The starting design is a nanobody that rests all three CDR loops and part of its framework against the target, a PP2C family protein-serine/threonine phosphatase from Streptomyces (possibly just one domain). Every structure and binding effect here is computed, and none is measured.

Target: MRFTLGDSVGKGLQAAAAAEEASALVRREAGRGLPPGEVLGRLNTALAGASPSMDPVFCSALHGVAEIGEGPGCRLTVRLANAGHLPALVVRSDGRLERLYPTGPLAGILPGAEFGTAGSVLEEGDLLLCYTDGLLDAQCEGGRLGEGPVVAAARAHAGRPPEELVGALARTLSAPGVMACDDVAVLALRPAAA

Starting nanobody: QVQLQESGGGLVEAGGSLRLSCLGSGLFSRFHHVGWFRQAPGKEREFVASIRSYTGTTNYADSVKGRFTISRDNAKNTVYLQMSSLKPEDTAVYYCAGFKYGEPPVWGQGTQVTVSS

Co-folded model of the target and the binder:
Amino acid sequence: MRFTLGDSVGKGLQAAAAAEEASALVRREAGRGLPPGEVLGRLNTALAGASPSMDPVFCSALHGVAEIGEGPGCRLTVRLANAGHLPALVVRSDGRLERLYPTGPLAGILPGAEFGTAGSVLEEGDLLLCYTDGLLDAQCEGGRLGEGPVVAAARAHAGRPPEELVGALARTLSAPGVMACDDVAVLALRPAAA
Amino acid sequence: QVQLQESGGGLVEAGGSLRLSCLGSGLFSRFHHVGWFRQAPGKEREFVASIRSYTGTTNYADSVKGRFTISRDNAKNTVYLQMSSLKPEDTAVYYCAGFKYGEPPVWGQGTQVTVSS
């Protein structure tokens, strides 16, 4: 299973068009079975080639593959490349939090950039959480919500069904005095029970 | 309306150092990324360095890596570019830019850096 999350930066309508083209490109290259780093490398090349010298267009993105692993119990092997996006959060069933940090720069700003692969093995009860900056940006006028509530929710729901964590984050965004200023995307992956 | 104000440019000898500043109201609360770009005469504007508002994560162009440092002071709403080991090829107008996802970039007016041999 392949997954992608990202945000694009740049100028107005041109940035929106570039984001749509970037999404289509990622889907196409992933459909060819390329490693995550190569998918983001193709994205980087396309964005760098499409950017006018006066109007840079670039994006943060992560792209990964999750595969059922061998061994006892339910396992999910995750490999991902991360072009300047927020770290993916590994929530262990015992409450430990681990981060899969960026493996390369923002896509489109450095021609010829290469992207590494980070990985983790998720055991039963573990969760991979990925999200966009829109989650952290809530309360734009009063300051940002930030990472604190996301980390707190992740710890509180360690080992529980991922739907409960996603629901808790959604309730946080709907709380009195909280205002989402931009689109929010959240992805939660877990090993399926055998 | 957000305005970005660069300062600190000037004439400096090769091997010298210079610190640029970019001031903007709400700089880190309004933008996901703040960065520096430069444009030499007859060339396209190129990326120099950026800092991610949430994490403080930095990125650098290969040509300046190890010589330039981007940093921030949240209390002063200021981003800095510390330039050291300057070369004549660093001569350019340096622009501060703020980037918010889904919006056009906000550019400063630029500050001239001239590196003499």

Numbering runs sequentially along each chain, without an antibody scheme. CDR1 and CDR2 meet the target's D133, D137 and R144, CDR3 lies along its D7 to K11, and the framework covers its P56, I109 and L110. Each round mutates the parent, the best nanobody so far.

## Round 1

What does S29Q/G102L/P104S do, given that S29 grazes target R144, G102 shares a backbone hydrogen bond with target S8, and P104 rests on target K11?

The variant is predicted to bind more weakly, with no reliable pose. Leucine may disturb the backbone pairing, but no single mutation can be blamed.

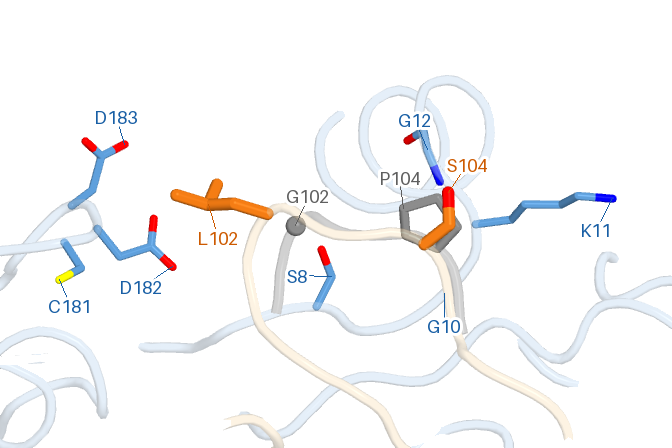
G102L and P104S, overlaid on the parent's pose near target S8 and K11, with old side chains gray, new ones orange and target residues blue. Only one of the repeated predictions is pictured each time, with dashes for its possible hydrogen bonds; the discussion ignores those that don't recur across predictions.

## Round 2

E103 in CDR3 only brushes target G10 and K11. What comes of E103Y?

Predicted binding is about the same. The tyrosine skims those residues and target D182, apparently finding nothing to pack against.

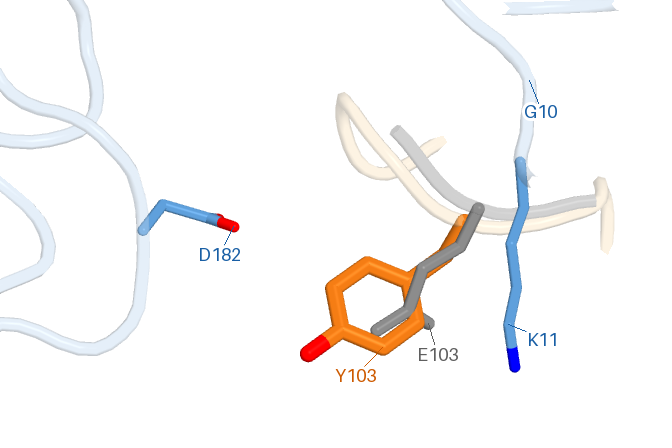
E103Y beside target G10, K11 and D182.

## Round 3

How does Y101R fare, when the CDR3 tyrosine packs against target D7, S8, V9 and D133 and hydrogen-bonds to target S60?

The prediction hardly moves. Arginine forms salt bridges with target D7, D137 and D182, which may only repay the lost packing and hydrogen bond.

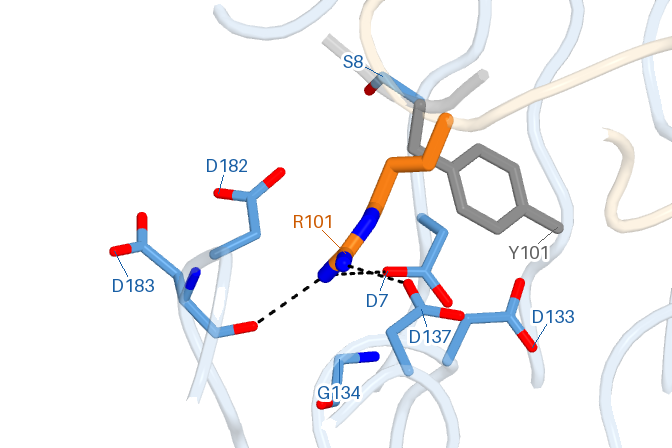
Y101R among target D7, D137 and D182.

## Round 4

What if Y101N replaces that same ring, lying between target V9 and D133?

This design is predicted to bind more tightly and becomes the parent. Asparagine stays against target D7 and hydrogen-bonds to D133, plausibly a good match for this acidic spot. Framework F37 also picks up target F58.

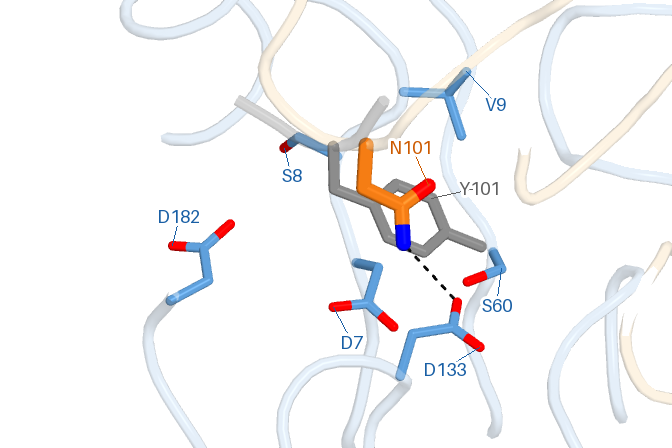
Y101N near target D7 and D133.

## Round 5

R52 in CDR2 forms a salt bridge with target D133, hydrogen-bonds to the backbone of target G84 and packs on H85 and L86. What follows from R52K?

The nanobody is predicted to bind far more weakly, and its placement becomes uncertain. Lysine keeps the charge, so the shape and hydrogen bonding of the side chain probably matter more.

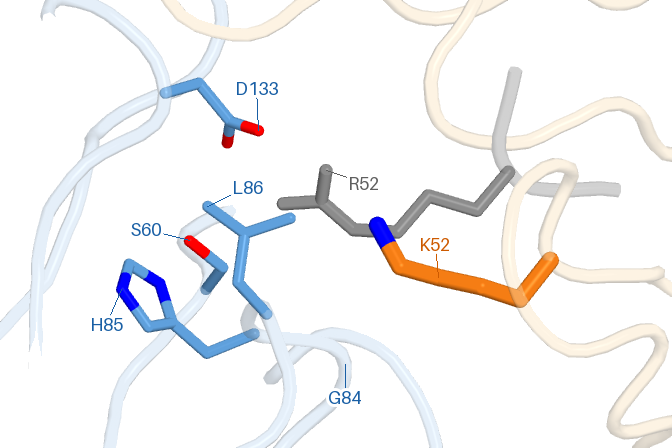
R52K by target G84, H85, L86 and D133.

## Round 6

Does K100R matter, at a CDR3 lysine that scarcely reaches target G10?

Predicted binding stays level, although arginine forms salt bridges with target D137 and D182. Perhaps shedding water from these charges costs as much as pairing them returns.

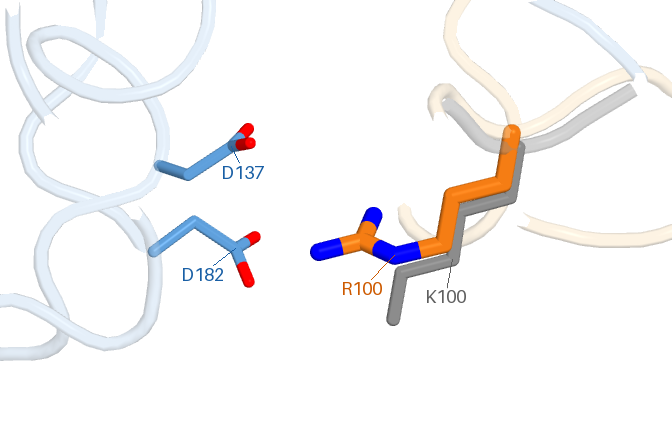
K100R with target D137 and D182.

## Round 7

H32 in CDR1 lies against target D133 and D137, hydrogen-bonding to the latter. What is the effect of H32K?

It is predicted to bind much more weakly. Lysine pairs with target D133 but loses D137, and the pose shifts, pulling the framework off target S53, F58 and I109. Histidine seems to fit both aspartates in a way lysine cannot.

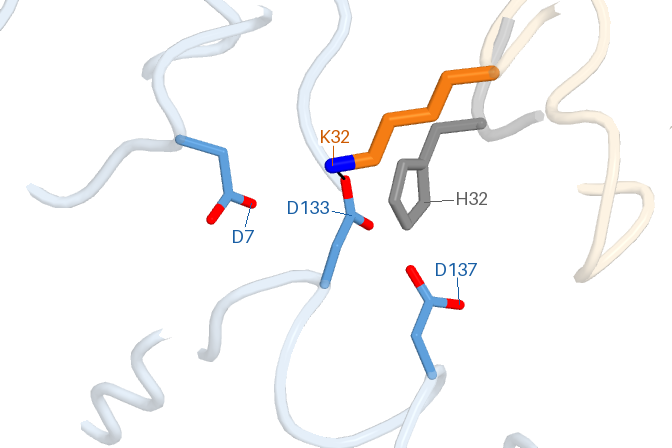
H32K near target D133 and D137.

## Round 8

In the current parent, P104 makes only glancing contact with target K11. Where does P104D lead?

To a design predicted to bind more tightly, which is carried forward. Aspartate hydrogen-bonds to the backbone of target K11, likely securing this stretch of CDR3, although F37 loses target F58.

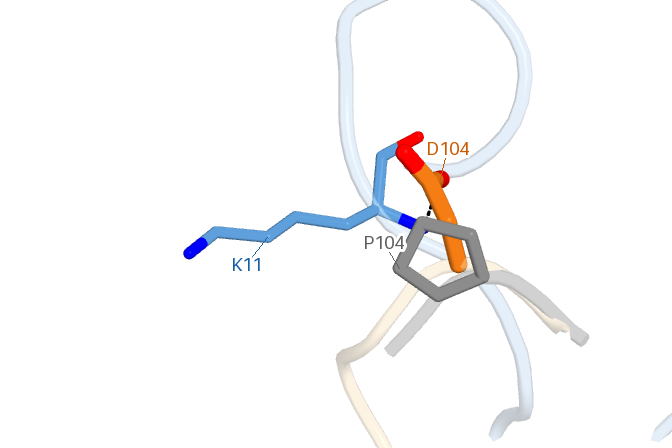
P104D beside target K11.

## Round 9

Y54 packs on target D133, L136 and R144 and hydrogen-bonds to L136, D137 and R144. N101 bonds to target D133, and G102 to target S8. What happens with Y54E/N101S/G102P?

Predicted binding is far weaker. E54 gains a salt bridge with target R144 but sits near the like-charged target E147. S101 bonds to the backbone of target S8, while proline, lacking an amide hydrogen, loses glycine's bond there. Any of these could contribute.

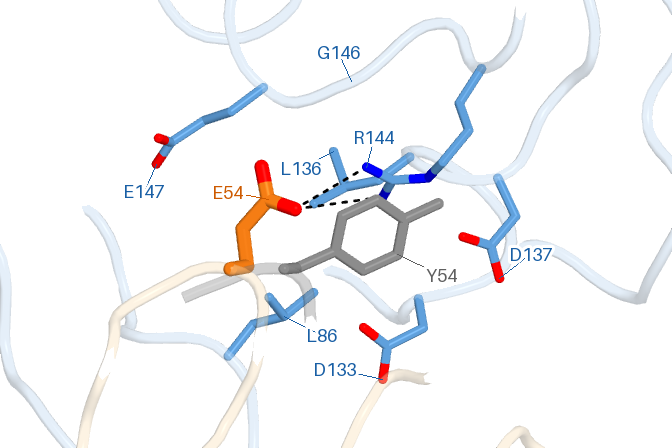
Y54E among target L136, R144 and E147.

## Round 10

And Y54K alone, replacing the CDR2 ring that spans target L136, D137 and R144?

The mutant is predicted to bind more weakly. Lysine makes just a fleeting contact with target D137, suggesting that charge cannot replace tyrosine's packing and hydrogen bonds.

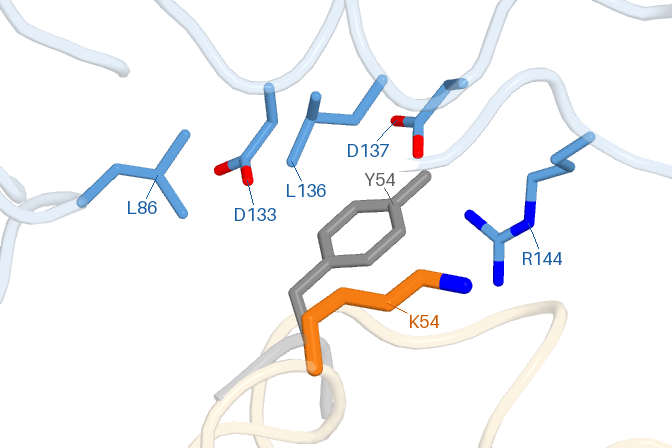
Y54K near target L136, D137 and R144.

## Round 11

What about R52P/Y54T/F99Y? R52 holds target S60, G84 and D133, Y54 covers target L136 and R144, and F99 packs on target V9, P56 and F58.

The combination is predicted to bind far more weakly, and no dependable pose emerges. Three well-connected residues change together, so their effects cannot be separated.

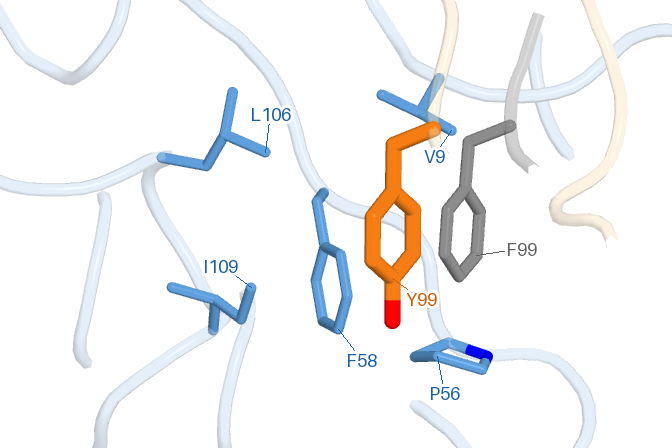
F99Y by target V9, P56 and F58.

## Round 12

How does R52N compare with the arginine, which bonds to target S60, G84 and D133?

Weaker binding is predicted. Asparagine hardly reaches target G84 and is probably too short. Y54 also loses its bonds to the backbone of target L136 and D137.

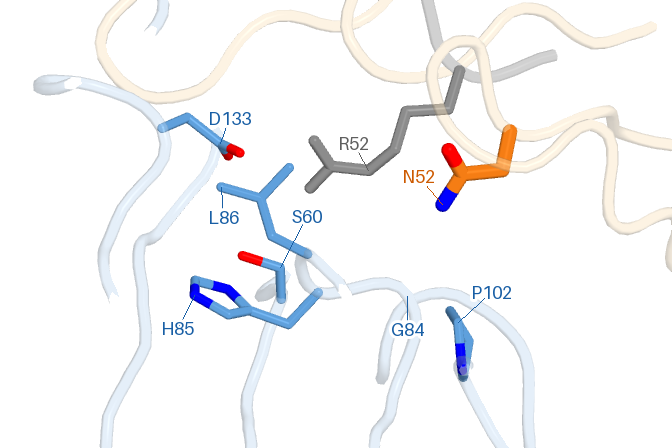
R52N near target G84, H85 and D133.

## Round 13

H32 bonds to target D137, H33 rests on target L106, and the nanobody's P105 on target D55. What does H32N/H33Y/P105T bring?

The result is predicted to bind much more weakly. N32 keeps the bond and Y33 adds one to the backbone of target G84, but T105 makes no lasting contact and G102 loses target S8. A loosened CDR3 is one possible cause.

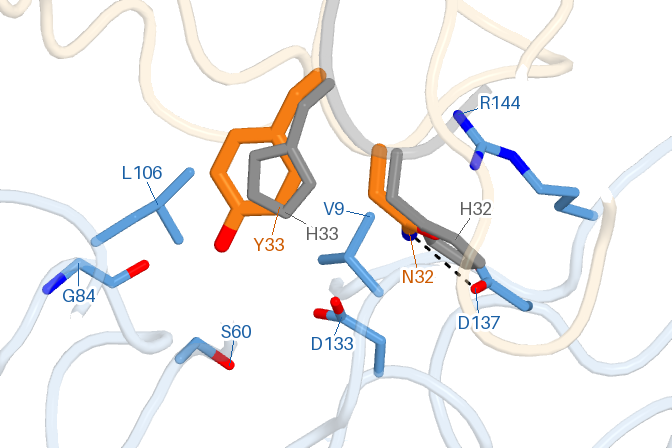
H32N and H33Y near target G84, L106 and D137.

## Round 14

What does R52P do by itself, in place of the arginine reaching target S60, G84 and D133?

Binding is predicted to be far weaker. Proline has no stable contact with the target and cannot donate hydrogen bonds. It may also reshape CDR2, since Y54 loses its bonds to the target backbone.

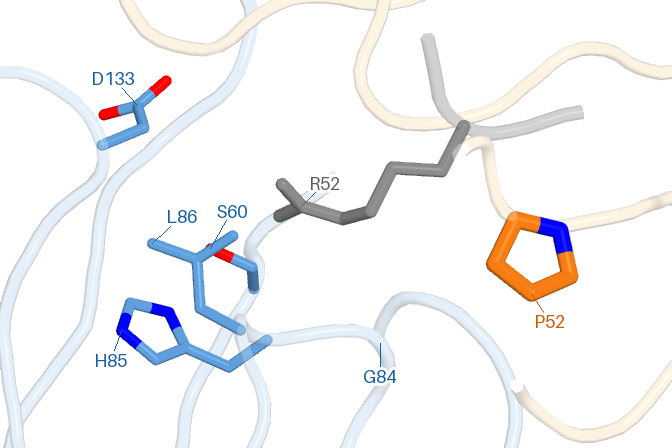
R52P by target S60, G84 and D133.

## Round 15

H33 touches target L106, Y54 target L136 and R144, and F99 target V9, P56 and F58. How does H33N/Y54Q/F99Q turn out?

It is predicted to bind far more weakly and cannot be placed with confidence. Trading three rings for amides presumably removes too much packing.

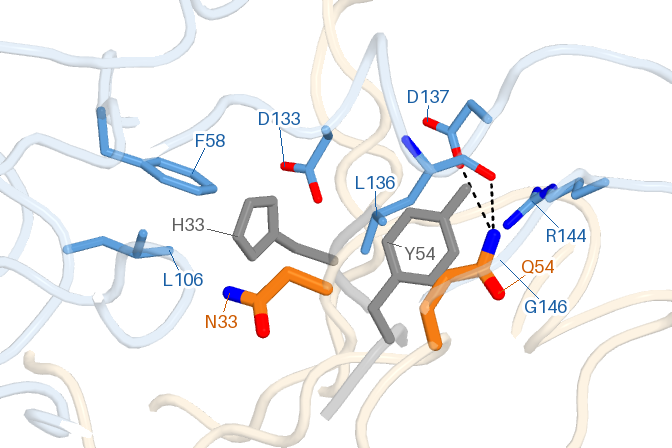
H33N and Y54Q near target L106, L136 and R144.

## Round 16

What results from R52Q/N101F/P105I, where R52 bonds to target S60, G84 and D133, N101 bonds to target D133, and P105 rests on target D55?

The variant is predicted to bind more tightly and takes over as parent. Q52 hydrogen-bonds to the backbone of target G84 and H85. F101 packs on target D7, S8, V9, S60, L106 and D133, and I105 on target V9, P56 and F58. Broader nonpolar packing may explain the gain, though no mutation can take individual credit.

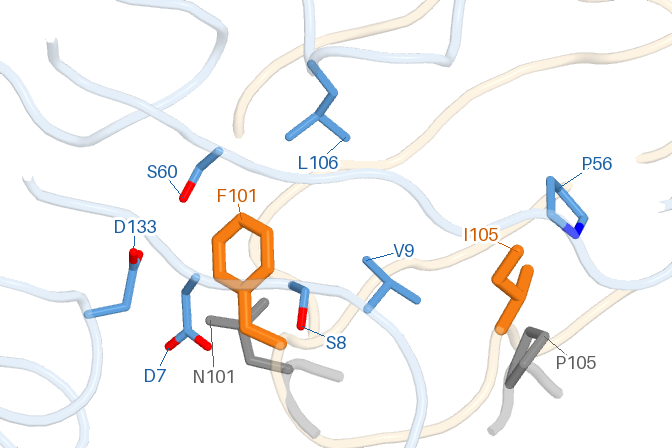
N101F and P105I against target V9, P56 and L106.

## Round 17

H33 now bonds to the backbone of target G84 and packs on L106, T57 touches target P102, and K100 forms a salt bridge with target D137. What is the effect of H33G/T57W/K100S?

Much weaker binding is predicted. W57 extends to target G104, but G33 has no consistent contact and S100 loses the salt bridge. Those losses likely outweigh the added packing.

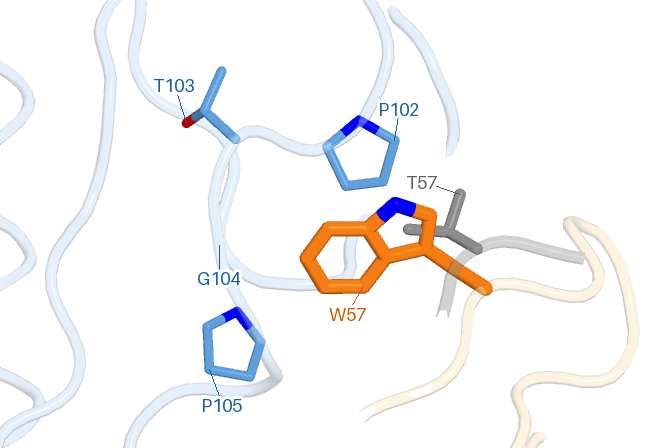
T57W beside target P102 and G104.

## What the predictions favor

The best design comes from round 16. It carries R52Q/Y101F/P104D/P105I, has a confidently modelled interface, and is predicted to bind far more tightly than the start.

Final nanobody: QVQLQESGGGLVEAGGSLRLSCLGSGLFSRFHHVGWFRQAPGKEREFVASIQSYTGTTNYADSVKGRFTISRDNAKNTVYLQMSSLKPEDTAVYYCAGFKFGEDIVWGQGTQVTVSS

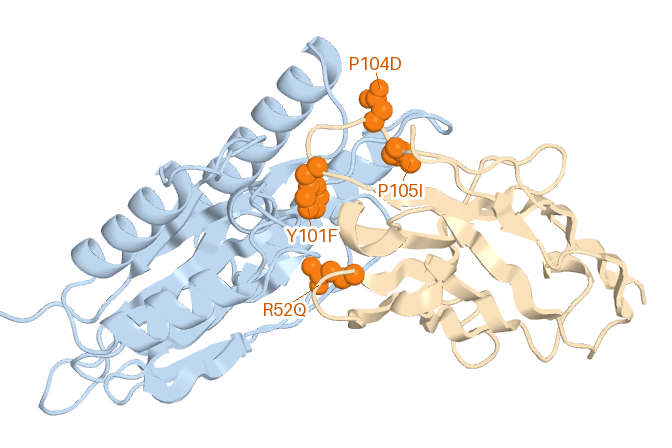
The final complex, with the target pale blue, the nanobody pale orange and changed side chains as orange spheres.

The predictions favor nonpolar side chains over the target's V9, P56, F58, L106, I109 and L110, supplied by the nanobody's F37, F47, F99, F101 and I105. They also favor hydrogen bonds to the target's backbone: G102, E103 and D104 follow target S8 to K11, while H33 and Q52 meet target G84. Around target D133, D137 and R144, the preferred residues are H32 and Y54, rings that both pack and hydrogen-bond.

Position 52 appears to need a long side chain with a branched polar tip, either arginine or, alongside F101 and I105, glutamine. Avoid lysine, asparagine or proline there, and lysine at 32 or 54. Both combinations that replace G102 are predicted to weaken binding, so glycine is the safer choice. Extra salt bridges to the target's aspartates bring no predicted gain by themselves.